Student: The target is a flavin reductase-like domain-containing protein from Devosiaceae: MSQVGFSVTIVATDGVAGRDGMAVSSMSSVSADGPKPTLLICLNERSRVTPKLLANAQFSVNLLANGDEPIADLFAGRCGGVAETWFDRERWTPGAALDVPVLAPTLASFECSVLQTHFIGTHHLVVGAVEAVHASLFGAPLLHAQRRYQSLAS

The starting design is a 90-residue minibinder: MSLFSFMFVFDGDRVVKMYGEDASKEELRQMLRVMKELKRNYKRVVRNGRQKNTVVMYFYDYETGEELPPERTLRVYNAIIRFLERRLRQ

Structure prediction before any mutation:
């Protein structure tokens, strides 16, 4: 079972530089200060997604739920193939605010426009303005699913 | 304040548990303000369509994969807001 607090994150982008995505373990936070909430992602300069995300100036952050390990493996590059084929239309949809791929349902997804970038060492710190949030409700119709989720969260 | 610093556990349309229990009362007040603003934004978007500078939070049923219809979405917003208000009174 996955541990509480160690959610796999998929960062995805689309736009002028094309569609791509990658599983990351970078820290993210969302602030409600200012006119829009913000979040921060940290991208290695050598990550495939990084140059496309910076050129597109928009992205999604998709926090995977328990049971989505195959998606994590796919976007980590463990299954081969090309990234364009990883965006299964049954799981990925265009965003409500931005033309970025959004994984829904999942734990949560954020559509973001890039506000700032800073290159520090080998990483780009990317500050995004949150334009939309997609959140899933667990356990509403199924007691068994809620029982499992509570056990993992405790 | 981070929107994903809190995770709410639902039974139907009622919040039964929250993760983020080390949050200060000021953090809870800020989350309450955010949730109320998101609810207002959702209602405006449902009525008028998406508008510039309007952040909307959409809710989904995880098992079916379907976005909740407006009536159920508003009940979810209200459940979260009532839960936060109760926590602030303690």
């Amino acid at each position: 079972m996955s541990q509480v607090g160690f959610s796999v994150t998929i960062v995805a982008t689309d736009g002028v530089a094309g569609r791509d995505g990658m599983a990351v373990s970078s820290m993210s936070s969302v602030s409600a200060d200012g006119p829009k909430p913000t979040l921060l992602i940290c991208l290695n300069e050598r990550s495939r997604v990084t140059p496309k995300l910076l050129a597109n100036a928009q992205f999604s952050v998709n926090l995977l739920a328990n049971g989505d390990e195959p998606i994590a493996d796919l976007f980590a590059g463990r299954c081969g193939g090309v990234a364009e084929t990883w965006f299964d239309r049954e799981r990925w949809t265009p965003g409500a605010a931005l033309d970025v791929p959004v994984l829904a349902p999942t734990l949560a997804s954020f559509e973001c426009s890039v506000l700032q970038t800073h290159f520090i060492g080998t990483h780009h710190l990317v500050v995004g303005a949150v334009e939309a949030v997609h959140a899933s409700l667990f356990g509403a119709p199924l007691l068994h699913a809620q029982r499992r989720y509570q056990s993992l969260a405790s | 304040m981070s929107l994903f610093s809190f995770m709410f556990v639902f039974d139907g349309d009622r919040v039964v548990k929250m993760y983020g229990e080390d949050a200060s009362k000021e953090e809870l007040r800020q989350m309450l303000r955010v949730m109320k603003e998101l609810k207002r934004n959702y209602k405006r978007v449902v009525r008028n369509g998406r508008q510039k500078n309007t952040v909307v939070m959409y809710f989904y049923d995880y098992e079916t994969g379907e976005e909740l219809p407006p009536e159920r979405t508003l009940r979810v917003y209200n459940a979260i807001i009532r839960f936060l208000e109760r926590r602030l009174r303690q």

Where do they meet?

Tutor: All the structures and binding changes here are computed, not measured. Binder residues 56 to 62 run alongside a target strand, making backbone hydrogen bonds with its V133, A135 and L137. Binder F4 lies against target V30 and F110, and binder F10, F59 and V76 gather around target L137.

Student: Does S2F improve complementarity at the interface?

Tutor: Yes, predicted binding improves greatly. Serine, in the binder's first strand, touches target V30. Phenylalanine instead reaches target L63, L107, A108 and F110, and covering that nonpolar patch probably explains the gain. The binder shifts, bringing its M1 against target A135 and L137. This variant becomes the parent, the design on which further replacements are made.

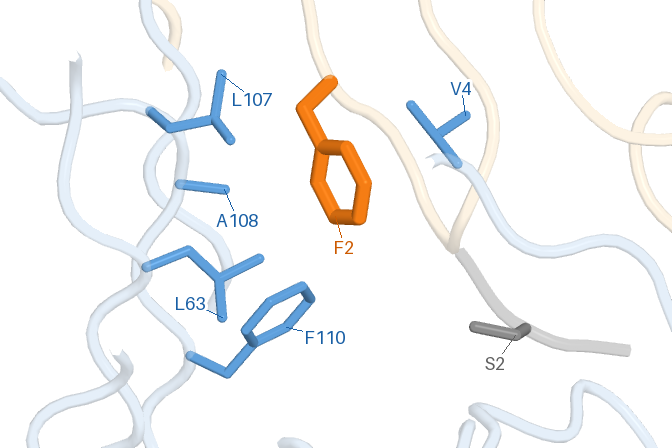
S2F near target L63, L107, A108 and F110, with the old side chain gray, the new one orange and target residues blue. The close-ups each come from a single predicted structure, whose polar contacts are dashed; some don't hold up in repeat predictions, and the text doesn't count them.

Student: Is the Y62N variant better, worse or the same as the parent?

Tutor: Worse, by prediction. This loop tyrosine contacts target A65, P105, T106, S136 and F138. Asparagine hydrogen bonds to target S136 and the F138 backbone, but loses the first three contacts and the backbone bond to target L137. The new bonds apparently cannot replace a broad ring.

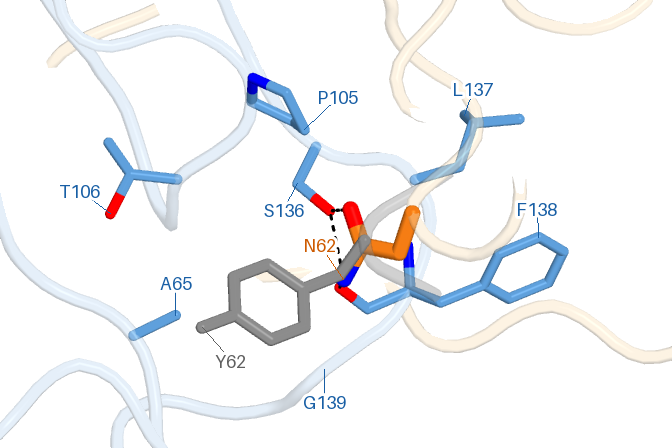
Y62N beside target A65, P105, T106, S136 and F138.

Student: Would you rate D11F with R50E as positive, negative or null for affinity?

Tutor: Strongly negative, the prediction says. Binder strand residue D11 grazes target L142, while loop residue R50 rests on target A96 and A97 and hydrogen bonds to the A96 backbone. Neither new residue holds a steady contact. Losing arginine's reach may matter, but the two effects cannot be separated.

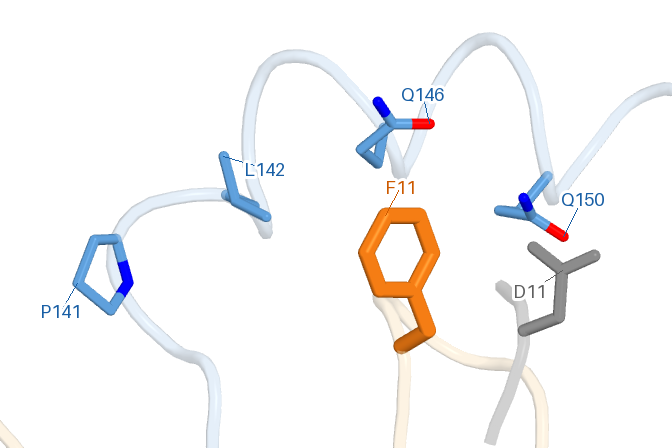
D11F near target P141, L142, Q146 and Q150.

Student: How should D61T rank against the parent?

Tutor: Far below it in predicted binding. Aspartate, in the binder's pairing strand, only brushes target L137, and threonine has no stable contact. The binder moves, and its Y60 leaves target A104. The slight direct contact does not explain so large a drop.

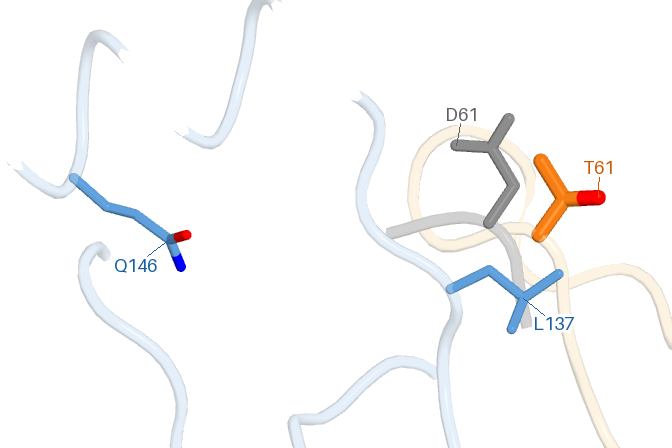
D61T with target L137 and Q146.

Student: Does E37R improve the fit?

Tutor: Yes, modelled binding improves. This binder helix position goes from grazing target P35 to grazing A32 and G34. As the pose adjusts, binder R33 forms a salt bridge with target D33, so a positive charge may suit this acidic neighborhood better than a negative one. E37R is carried forward.

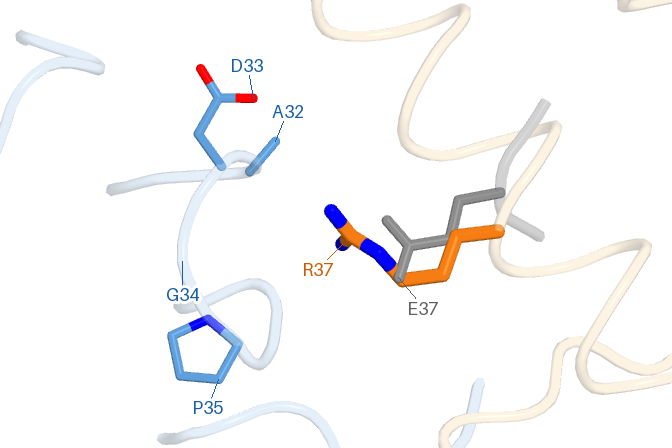
E37R beside target A32, D33, G34 and P35.

Student: Is G20P with V34L better, worse or the same?

Tutor: Better, as computed, and both join the parent. Binder loop position 20 has no lasting contact either way, while helix position 34 trades packing against target A32 for a light touch on P37. The binder resettles: its F2 leaves target L63, A108 and F110 for F138, and its M7 gains target F138 and L143. Proline may stiffen the loop, or leucine may reposition the helix, but neither is tested alone.

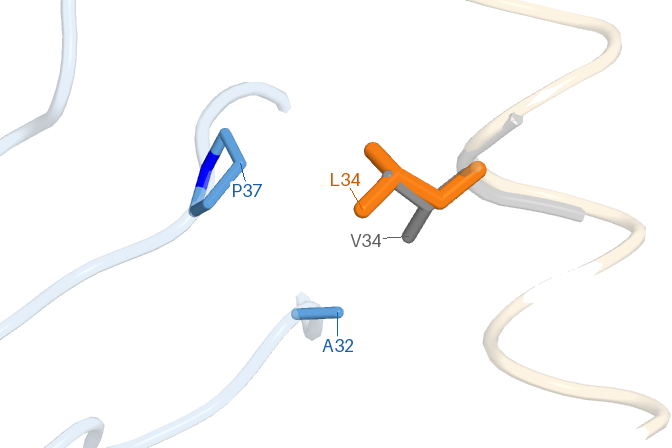
V34L with target A32 and P37.

Student: How would you rate N53E for affinity?

Tutor: Most likely null, by prediction. The loop asparagine just reaches target K36, and glutamate forms a salt bridge with it. Water may compete for those charges enough to cancel the benefit. The parent keeps N53.

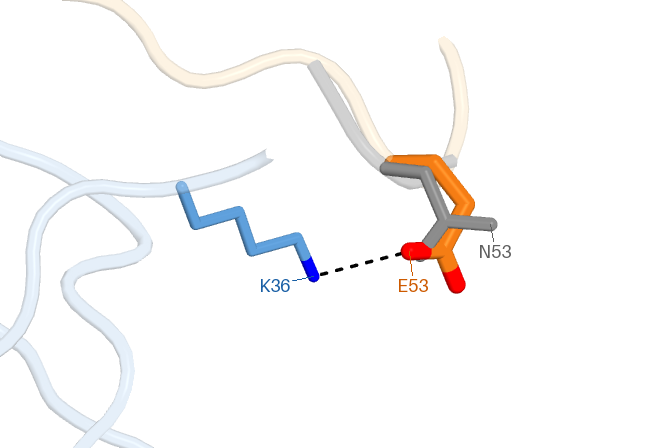
N53E beside target K36.

Student: Where does V56Y rank?

Tutor: Far below the parent in expected binding. Both residues make the same backbone hydrogen bond to target V133, so that contact offers no explanation. Branched valine favors strands, and a bulky tyrosine might disturb the binder's own packing.

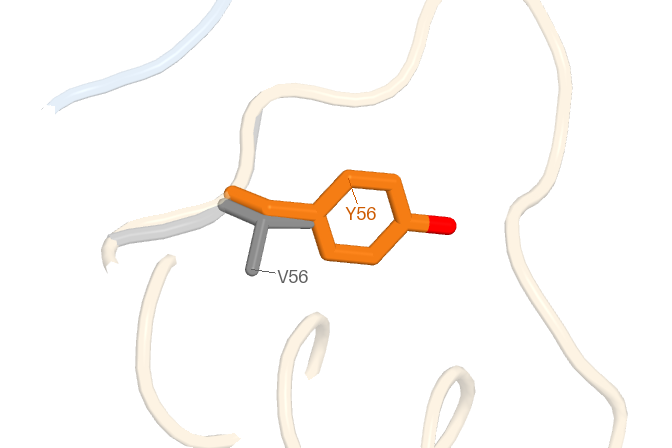
V56Y, with no target residue close enough to draw.

Student: Do F2S and Y58R together improve complementarity?

Tutor: No, predicted binding worsens. Serine touches target S29 in place of L107 and F138. Arginine preserves the strand's backbone bonds but loses tyrosine's packing against target A96 and H134. The S2F result suggests that removing phenylalanine contributes, though the share of Y58R is unknown.

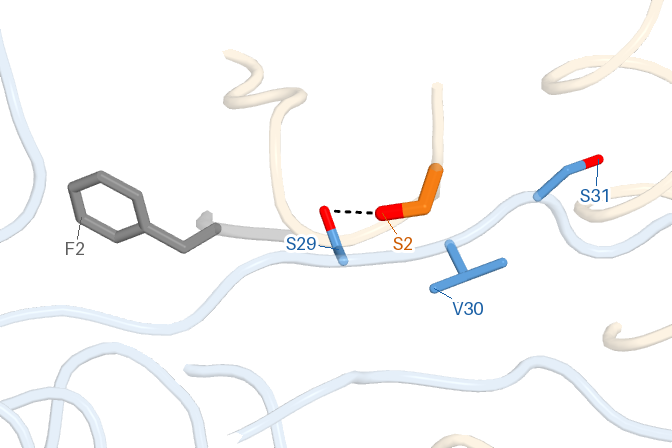
F2S near target S29, V30 and S31, with the old binder laid onto the new pose.

Student: Is L34K better, worse or the same?

Tutor: Worse in the prediction. Leucine skims target P37 and lysine skims target A32. Elsewhere, binder F2 and M7 both lose target F138. This helix position may prefer a nonpolar side chain because it supports the surrounding interface.

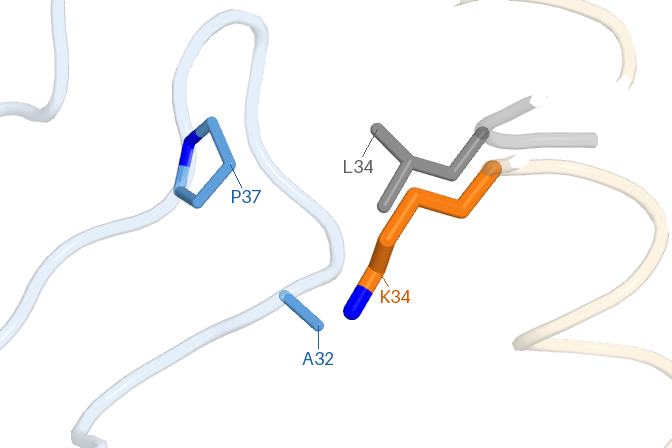
L34K with target A32 and P37.

Student: Is V55P positive, negative or null?

Tutor: Null, most likely, for computed affinity. Both residues sit against target K36 and P37, and proline exchanges target V130 for E131. This binder loop seems to accept either compact nonpolar residue. V55 stays.

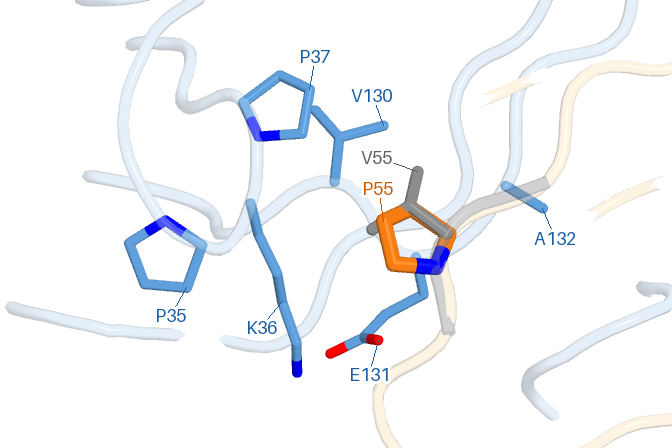
V55P among target K36, P37, V130 and E131.

Student: How does V9W rank against the parent?

Tutor: Below it in modelled binding. Valine, in the binder's second strand, fits against target G139 and A140, whereas tryptophan finds no steady partner. Those small target residues let the backbone come close, probably leaving too little room for a double ring.

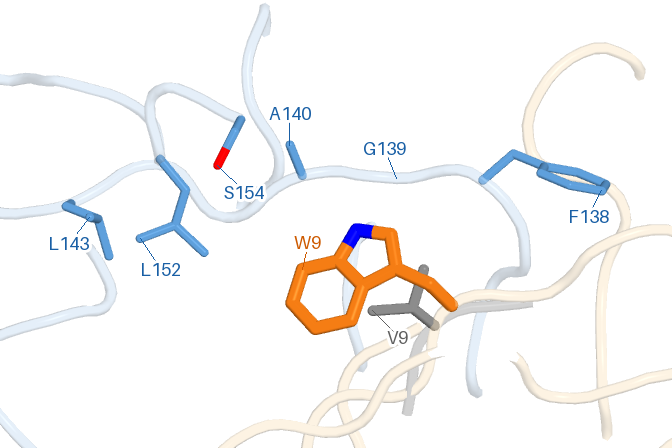
V9W near target F138, G139, A140 and L143.

Student: Does F10W with Y60A improve the interface?

Tutor: No, predicted binding worsens sharply. Binder F10 packs against target L137 and makes a backbone bond to F138, but tryptophan only grazes target F138 and A140. Alanine at binder position 60 retains the strand pairing but loses the packing and hydrogen bond with target H134. Excess bulk at one site, a missing ring at the other, or both could be responsible.

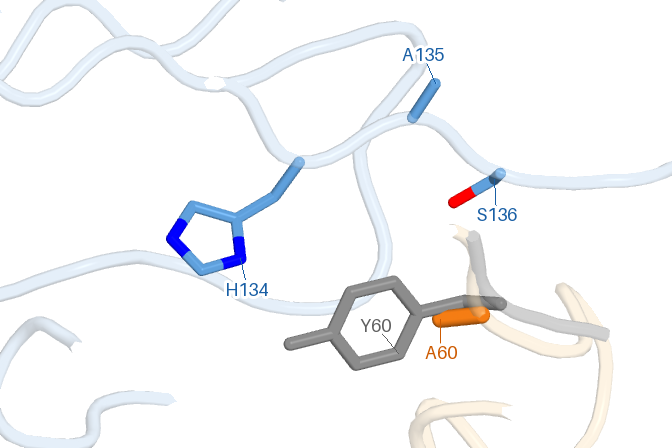
Y60A beside target H134, A135 and S136.

Student: Is F10Y with Y58E better, worse or the same?

Tutor: Worse, as modelled. The new tyrosine still meets target L137 but lacks the backbone bond to F138. Glutamate keeps the strand pairing while giving up target A96 and H134, as arginine does. A flat ring plausibly covers that surface better than a flexible charged chain, although Y58 is again not changed alone.

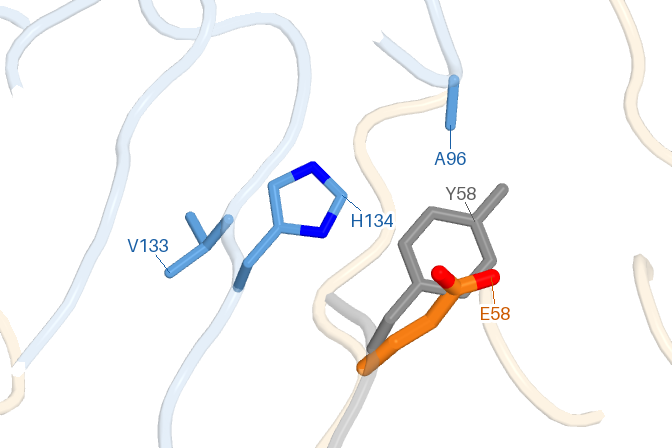
Y58E near target A96, V133 and H134.

Student: How do you rate L3D?

Tutor: Strongly negative for predicted affinity. Leucine, in the first strand, lightly touches target V133, and aspartate lightly touches target S28. The binder shifts, its M1 losing target A135 and L137 and its F2 losing target L107. A charge that is also a poor strand former may unsettle this nonpolar segment.

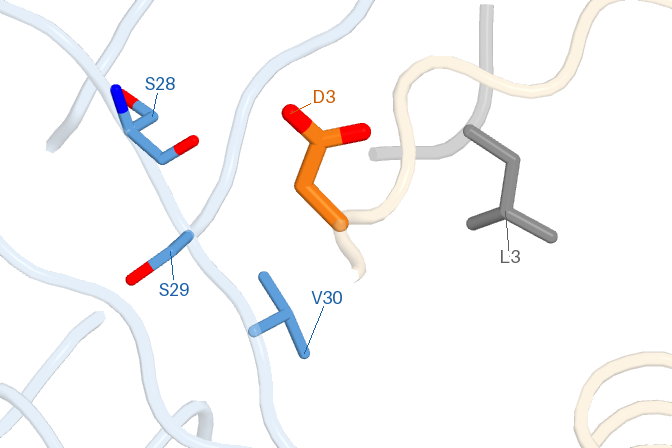
L3D near target S28, S29 and V30, with the old binder laid onto the new pose.

Student: Where does N53F with L68P rank?

Tutor: Far below the parent in computed binding. Phenylalanine loses a marginal contact with target K36, and proline, like leucine, only brushes target L137. These loop contacts do not account for the drop. Proline's backbone restriction or an exposed phenylalanine could contribute.

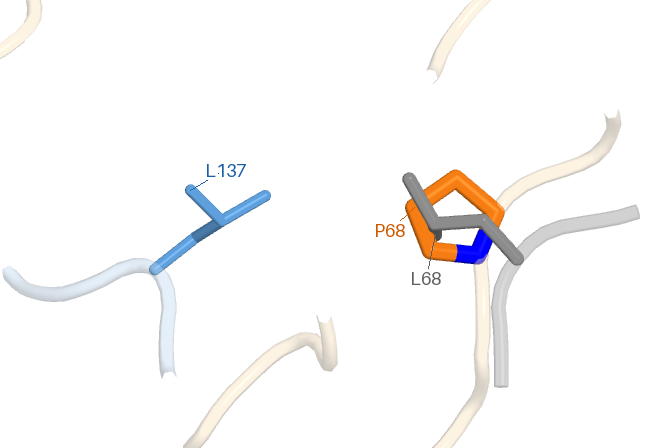
L68P beside target L137.

Student: Does N53Q improve complementarity?

Tutor: No, expected binding is essentially unchanged. Glutamine offers the same amide on a longer chain and makes the same glancing contact with target K36. As with glutamate, a polar replacement seems tolerated, and N53 stays.

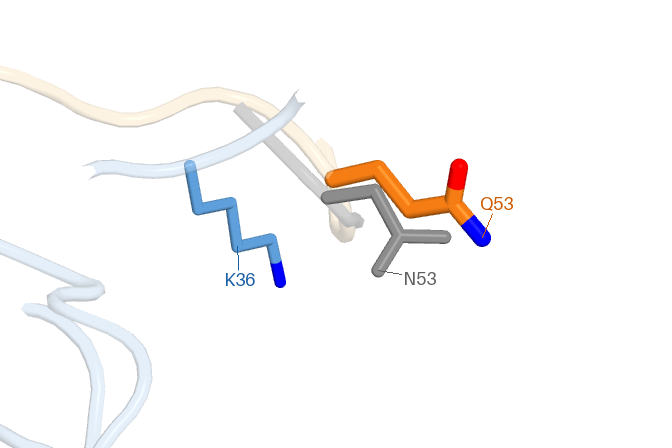
N53Q beside target K36.

Student: Is Y60H better, worse or the same as the parent?

Tutor: Worse, according to the prediction. Histidine keeps the packing and hydrogen bond with target H134 and the backbone bonds to A135 and L137. However, the pose changes, and binder F2 and M7 lose target F138. The smaller ring may seat the binder differently despite having the same partners.

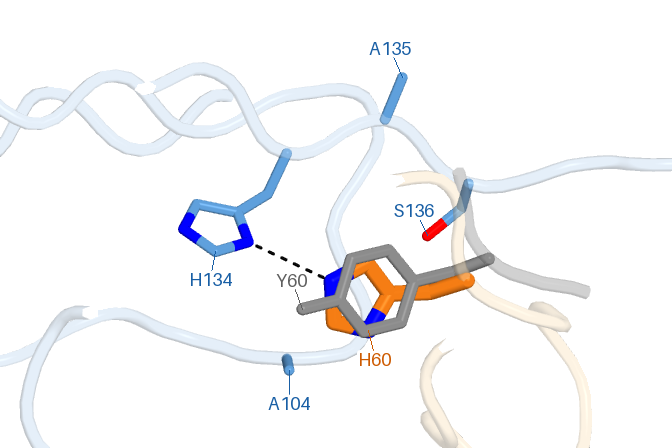
Y60H with target A104, H134, A135 and S136.

Student: Which design ranks highest overall?

Tutor: The variant carrying S2F, G20P, V34L and E37R. Its predicted binding is far better than the start's, and its interface is modelled with confidence. Its sequence is: MFLFSFMFVFDGDRVVKMYPEDASKEELRQMLRLMKRLKRNYKRVVRNGRQKNTVVMYFYDYETGEELPPERTLRVYNAIIRFLERRLRQ

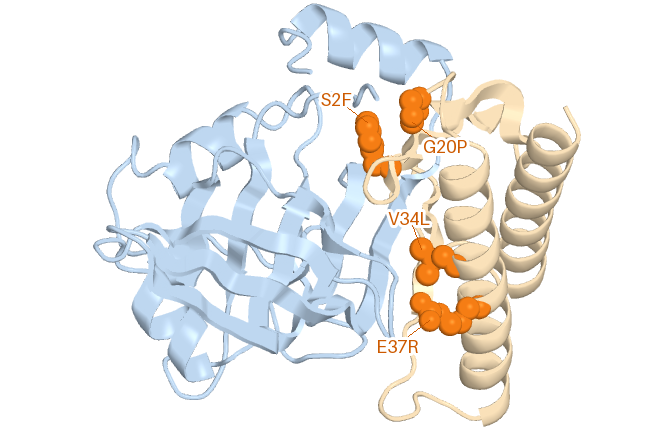
The final complex, with the target pale blue, the binder pale orange and side chains that differ from the start as orange spheres.

Student: What does this target want from a binder?

Tutor: The predictions favor a binder strand paired with target V133, A135 and L137, with valine at 56, aspartate at 61 and tyrosines at 60 and 62. Tyrosine probably suits 58 too, though that evidence comes from paired replacements. They also favor a nonpolar surface beside it: binder F2 against target L107 and F138, M7 against target F138 and L143, a compact V9 against target G139 and A140, and F10 against target L137. Binder L3 and L34 seem to support this arrangement, and arginine is preferred to glutamate at binder position 37.

The predictions disfavor large rings at binder positions 9 and 56, aspartate at 3, lysine at 34, and smaller side chains in place of the rings at 2, 60 and 62. Binder position 53 accepts glutamate or glutamine, and 55 accepts proline, with no expected gain.